The target was Gamma-glutamylcyclotransferase AIG2-like domain-containing protein.

Target sequence: MFAIVYGTLKQGHSNNGILKNSKFVVGGVVRGFKLYYAGFPVAAPSEGDCIKVEVWDIGNPENDKTATETLQRLDWLEGYREDAPDGSMYLRKPVTVFTDDGGRVEGQMYVGNSRSWRDFKAMREMGKDETGIYQWP

Starting binder sequence: QMTAEEAKAQLRALAEELGGDERLVKPIEDSIKIIDLRAELKADPEDLENYMRLSINHAEATVENAKAQQ

In silico complex, binder last:
Amino acid sequence: MFAIVYGTLKQGHSNNGILKNSKFVVGGVVRGFKLYYAGFPVAAPSEGDCIKVEVWDIGNPENDKTATETLQRLDWLEGYREDAPDGSMYLRKPVTVFTDDGGRVEGQMYVGNSRSWRDFKAMREMGKDETGIYQWP
Amino acid sequence: QMTAEEAKAQLRALAEELGGDERLVKPIEDSIKIIDLRAELKADPEDLENYMRLSINHAEATVENAKAQQ
């Protein structure tokens, strides 16, 4: 399972320790999203926009205890409840990553649940890099 | 059931554990301001409580990761 991260879970960032038993694979971009700032980044749908991401291999949560624990810790961090997703602050969703080496990979990304982030006046958009791509510095 | 005052007190305590590292403290201070702003904007009480818990989870993970780097 690939976890697609764009914020505090990235290499050298405040929460990367959750991925300590996982492996960085490649950097890339995900299309169709922008980032908002809420003390941490929140990805929201936005046609024509892109976010900078990292691809991490967490192993197979269906048959590896370490991978199961990593996924549970990620869900805990992001407030994703698989048994009651509509009440979650983030949703874990499949996305396509366009990788820096010119390829594509499929992975799971935590995106803001639009139901839970309707008060965007409390938040600001993250900045873009020089290529117009949103990222968490 | 967590109150906004309890959540902000926990976030302040976690920020103090980070020893004044502005890169790690600033996001926590911003979360405190965002709790107040969402309450002022009359966010749904359940959504506000979920945001408070999410903010604390992020701060706790930050403190845990910072201690592991020592």

None of these binders was made or assayed; all structures and binding effects were predicted.

Swapping in H58Q gave a weaker predicted binder than the starting design, which remained the baseline. On helix 3, His58 lay against target Phe40 and Leu77 and hydrogen-bonded to the Leu77 backbone. Glutamine kept these contacts and added hydrogen bonds to target Thr8 and Asn15, so the contacts did not explain the decline.

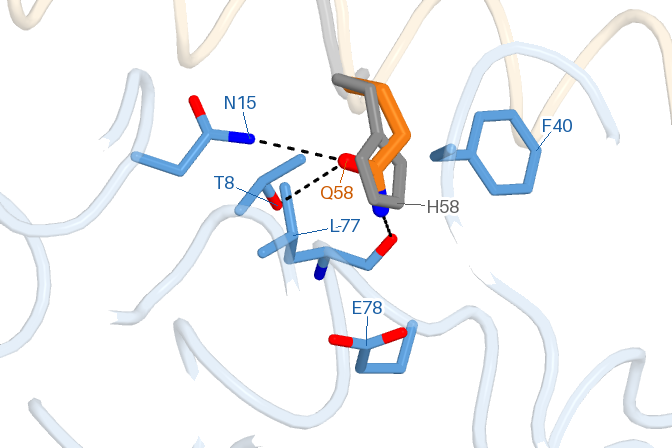
H58Q beside target Thr8, Asn15, Phe40 and Leu77, with the old side chain gray, the new one orange and target residues blue. Here and below, any dashes link polar atoms that lie close in one sampled model; the description keeps to bonds found in a majority of the models.

Predicted affinity after L54M was reduced. Leu54, on helix 3, sat among target Phe40, Glu78, Met89, Tyr90 and Trp117. Methionine lost the Trp117 contact, and binder Tyr51 parted from target Met89. Branched leucine probably fitted this largely hydrophobic pocket better than the more flexible methionine.

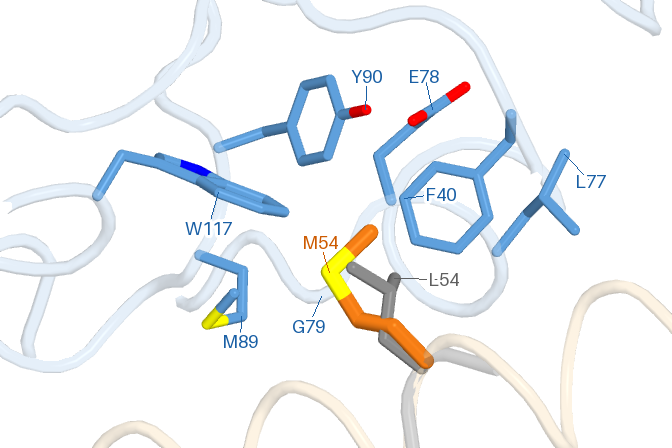
L54M among target Phe40, Glu78, Met89, Tyr90 and Trp117.

For this binder, L37G helped predicted binding, and the mutant became the baseline. Leu37, on helix 2, had rested against target Ala122, whereas glycine made no lasting contact. Binder Arg38 also lost its hydrogen bond to the target Ser116 backbone and its packing against Asp119, though the salt bridge survived. These losses offered no clear reason for the gain.

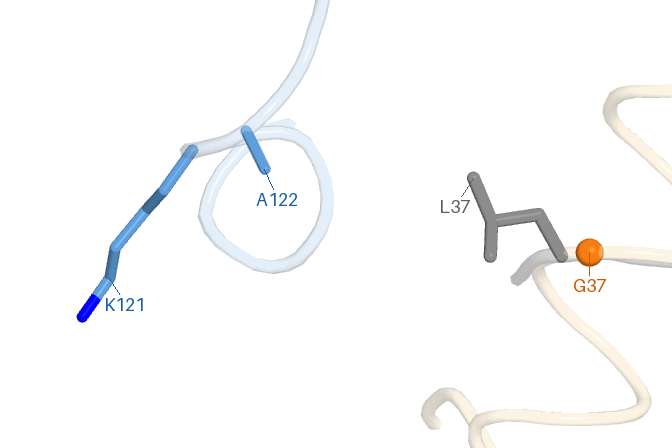
L37G near target Lys121 and Ala122.

With V25E, S31A, I34E and N57D swapped in, the binder ended up far weaker in prediction and could not be placed reliably on the target. In the baseline, Val25 made no stable contact, Ser31 grazed the target's Ala38–Phe40 loop, Ile34 lay against target Ala38, and Asn57 hydrogen-bonded to target Trp76. Negative charges at positions 34 and 57 may have been costly, but no single substitution could be blamed.

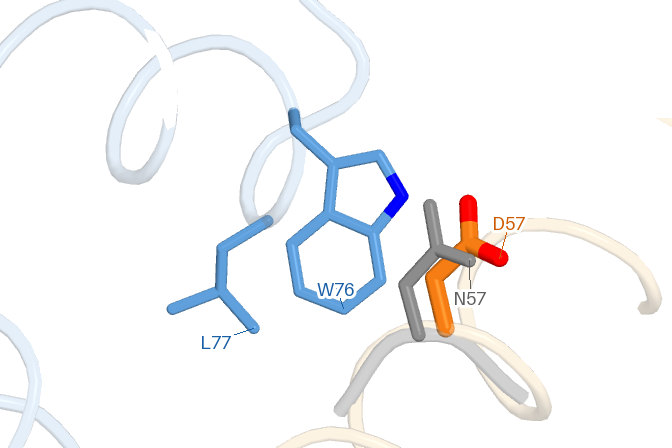
N57D beside target Trp76 and Leu77.

Computed affinity fell after N65F. Near the end of helix 3, Asn65 had hydrogen-bonded to the backbone of target Ser14 and Gly17. Phenylalanine instead leaned on target Asn15, Gly17 and Ile18, and this packing apparently did not make up for the amide's hydrogen bonds.

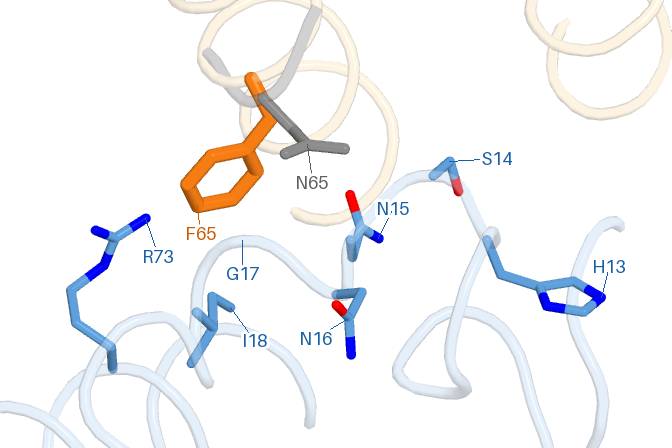
N65F alongside target Ser14, Asn15, Gly17 and Ile18.

The substitution S55N hindered modelled binding. Ser55, on helix 3, only brushed target Phe40, while asparagine pressed against it. A larger polar group may have been poorly suited to the space beside this aromatic ring.

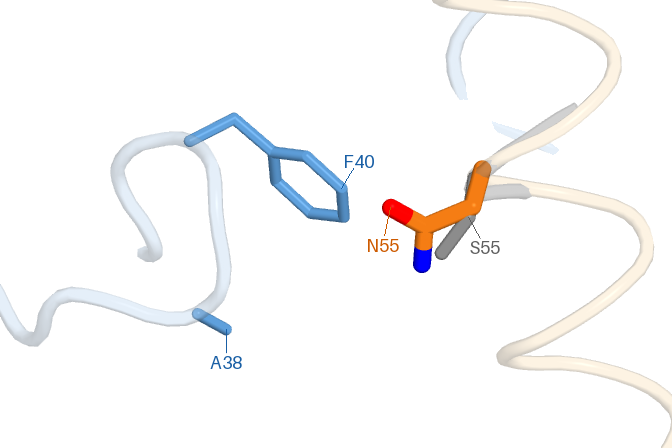
S55N next to target Ala38 and Phe40.

Swapping in L54V, S55T, E60D and E64T, all on helix 3, produced a weaker predicted binder. Val54 retained target Phe40 and Met89 but no longer reached Glu78, Tyr90 or Trp117, and Thr64 gave up the salt bridge to target Arg73. Thr55 settled against target Phe40, while position 60 still only skimmed target Trp76. Hydrogen bonds also shifted at binder Arg38, His58 and Asn65. The underfilled pocket and missing salt bridge were plausible causes, though neither was isolated.

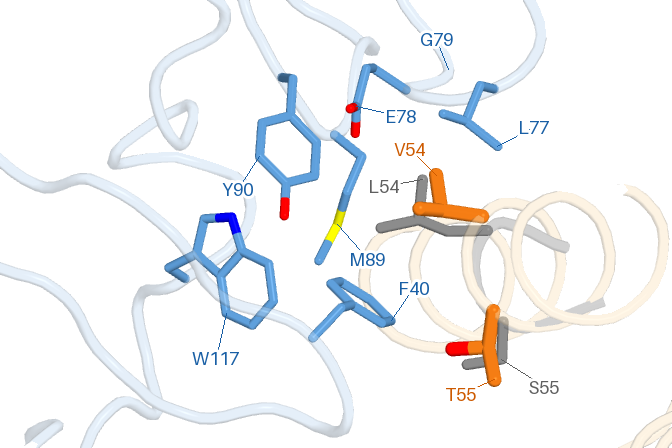
L54V and S55T with target Phe40, Glu78, Met89, Tyr90 and Trp117.

Predicted affinity improved after P27R, and this mutant became the baseline. Pro27, on helix 2, had scarcely reached target Tyr37 and Gly39. Arginine extended to target Trp136, and binder His58 gained a hydrogen bond to target Glu78. A long, positively charged side chain can lie favorably against a tryptophan ring, which may account for the gain, as may removing proline from a helix.

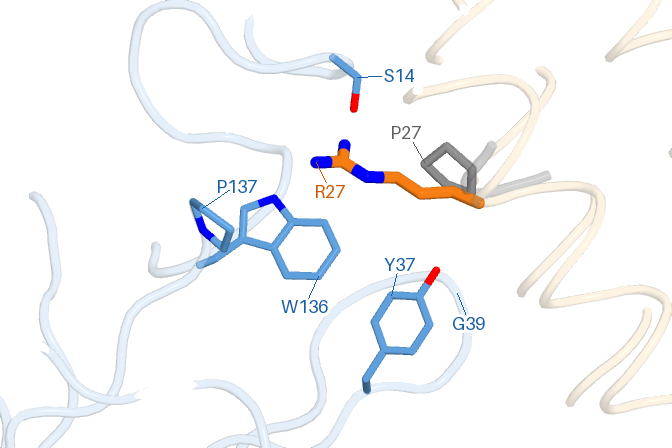
P27R with target Tyr37, Gly39, Trp136 and Pro137.

For this binder, N65G greatly hindered predicted binding. Glycine lost the hydrogen bonds to the target Ser14 and Gly17 backbone, keeping only a faint contact with Ser14, and binder His58 lost its bond to target Glu78. Together with N65F, this suggested that the asparagine amide mattered. Glycine may also have loosened the helix.

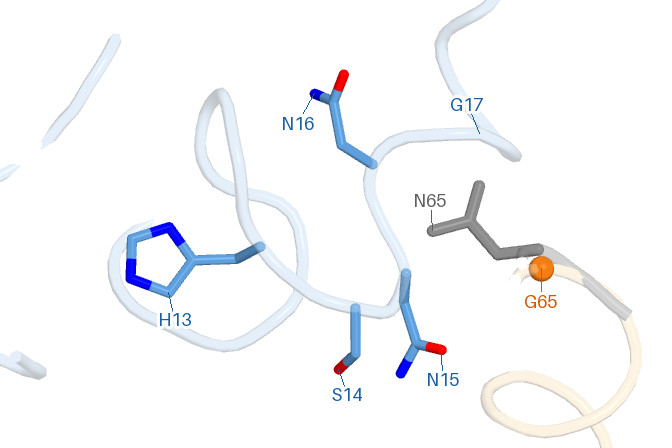
N65G alongside target Ser14, Asn15 and Gly17.

With L41D swapped in, the mutant was predicted to bind much like the baseline and was not kept. Neither leucine nor aspartate at this helix 2 position held a persistent contact with the target, consistent with the neutral result.

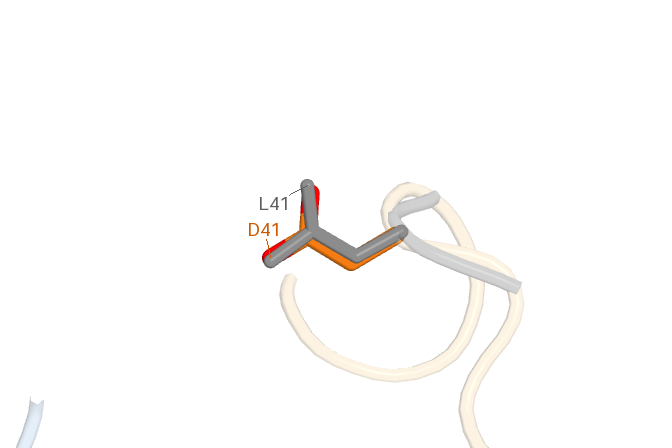
L41D, with no target residue near enough to be drawn.

Computed affinity rose after R38L, L41D, L48A and H58Q, and all were carried into the baseline. Leu38 traded the salt bridge with target Asp119 for packing against Phe120, which binder Ile34 and Tyr51 now also touched. Asp41 met target Lys121 and hydrogen-bonded to its backbone, while position 48 stayed off the interface. Gln58 kept its contacts with target Phe40 and Leu77 and bonded to Asn15 in place of Glu78. Binder Asp47 gained contact with target Ser116, and binder Tyr51 left target Met89.

The hydrophobic cluster around target Phe120 was a plausible source of the gain, but R38L was never tried alone. Singly, on earlier baselines, L41D had been neutral and H58Q unfavorable, so their effects may have depended on the surrounding sequence.

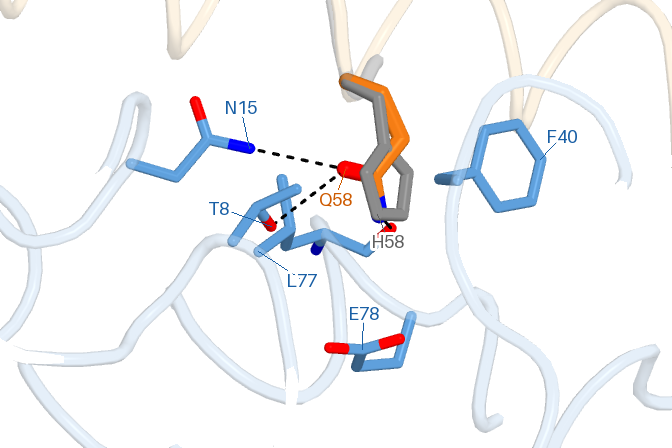
H58Q with target Thr8, Asn15, Phe40, Leu77 and Glu78.

The substitution D30H hindered predicted binding. Asp30, on helix 2, had touched and hydrogen-bonded to target Tyr37. Histidine spread across target Tyr37, Ala38 and Gly39 without that bond, and binder Asp41 lost its bond to target Lys121. The broader packing, including renewed contact between binder Tyr51 and target Met89, seemed insufficient compensation.

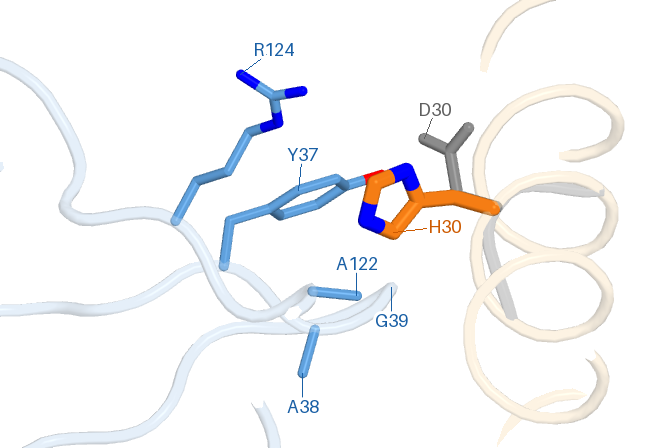
D30H near target Tyr37, Ala38 and Gly39.

Swapping in T62A left predicted binding about the same, and the baseline was retained. On helix 3, alanine preserved the hydrogen bond between the binder backbone and target Asn15 but lost threonine's side-chain bond to Asn15 and its contact with target Ser14. Binder Gln58 also lost its bond to the target Leu77 backbone. These interactions apparently contributed little, or alanine's preference for helices offset their loss.

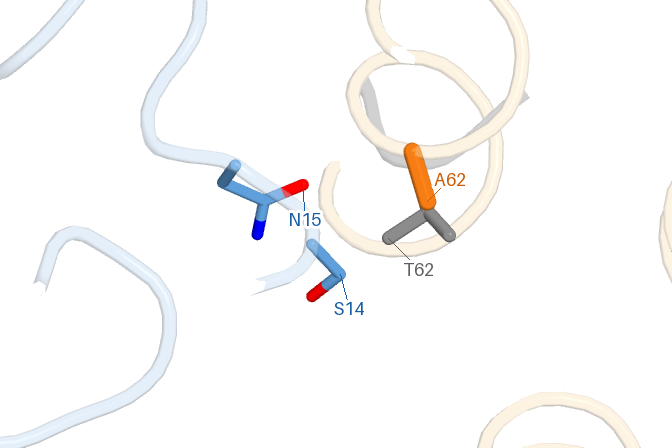
T62A beside target Ser14 and Asn15.

Predicted affinity after D47K, N50H, L54R and E64R was sharply reduced. Arg54 formed a salt bridge with target Glu78 but lost Met89 and Trp117, and Arg64 no longer paired with target Arg73. His50 lost the hydrogen bond to the target Gly87 backbone, which Lys47 took up. Charge in the hydrophobic pocket and repulsion from target Arg73 may have outweighed the new contacts, although the individual effects were not separated.

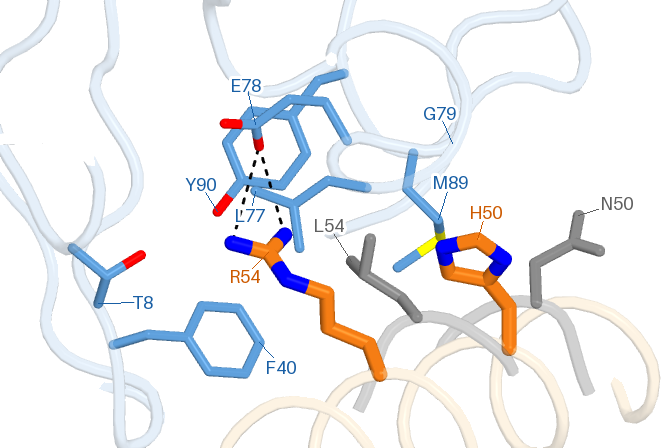
L54R and N50H among target Phe40, Leu77, Glu78, Met89 and Tyr90.

For this binder, D41N, D47F, N57S and Q58L together severely hindered predicted binding, leaving no dependable model of the complex. In the baseline, Asp47 touched target Ser116, while Asp41 hydrogen-bonded to target Lys121, Asn57 to target Trp76, and Gln58 to target Asn15 and Leu77. Disrupting these polar contacts was a possible cause, but the mutant's own contacts were unknown.

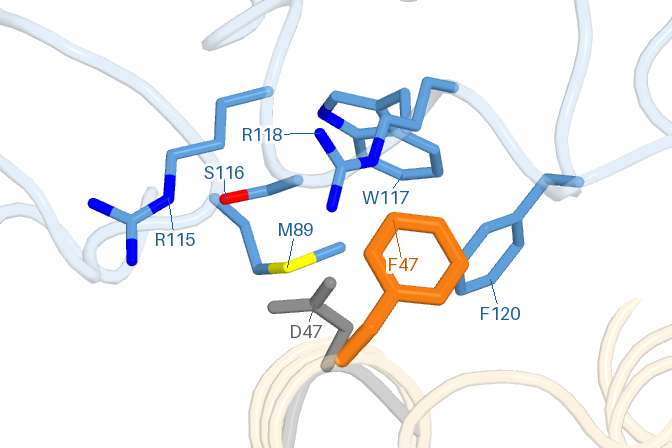
D47F, laid onto the earlier design's pose, near target Met89, Ser116, Trp117 and Phe120.

Swapping in I34S gave a far weaker predicted binder. Ile34, on helix 2, had bridged target Ala38 and Phe120. Serine made only glancing contact with Phe120, and binder Asp41 lost its hydrogen bond to target Lys121. The site appeared to need nonpolar bulk, consistent with the earlier mutant containing I34E.

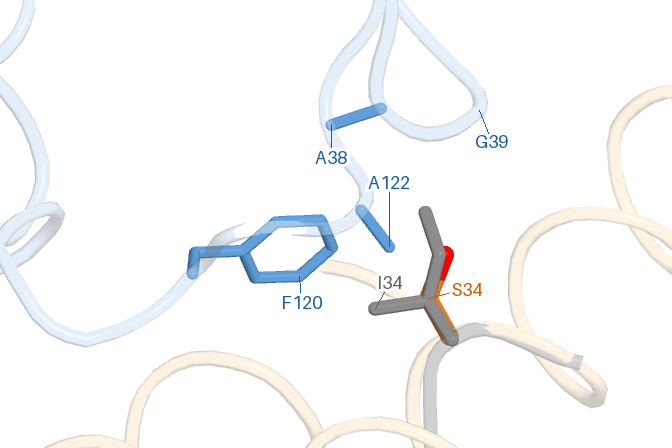
I34S with target Ala38, Gly39, Phe120 and Ala122.

The best design carried P27R, L37G, R38L, L41D, L48A and H58Q. It was predicted to bind far better than the starting design, with a confidently modelled interface.

Final binder sequence: QMTAEEAKAQLRALAEELGGDERLVKRIEDSIKIIDGLAEDKADPEDAENYMRLSINQAEATVENAKAQQ

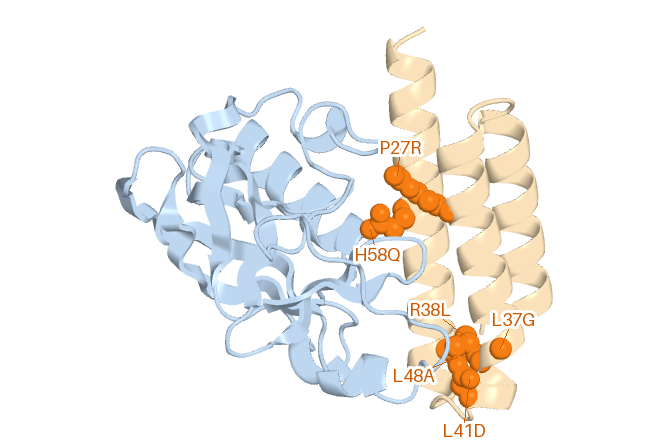
The whole final complex, with the target pale blue, the binder pale orange and side chains that differ from the start as orange spheres.

Overall, the predictions favored a hydrophobic center flanked by specific polar contacts. Binder Leu54 suited the pocket lined by target Phe40, Met89, Tyr90 and Trp117, and a bulky nonpolar residue at position 34 joined binder Leu38 and Tyr51 around target Phe120. Farther out, they favored Arg27 against target Trp136, Asp30 bonded to target Tyr37, and Asn65 bonded to the target Ser14 and Gly17 backbone. Binder Asn50, Asn57 and Glu64 supplied polar links to target Gly87, Trp76 and Arg73, respectively, but were varied only in combination. Binder Asp41 and Gln58 were favored only as part of a group, position 37 did better as glycine than leucine, and position 62 tolerated alanine.

The predictions argued against a small polar residue at binder position 34, asparagine at 55, and giving up the hydrogen bonds at 30 or 65, even for added packing. They also disfavored every mutant that replaced Leu54, whether with methionine alone or with valine or arginine in combination.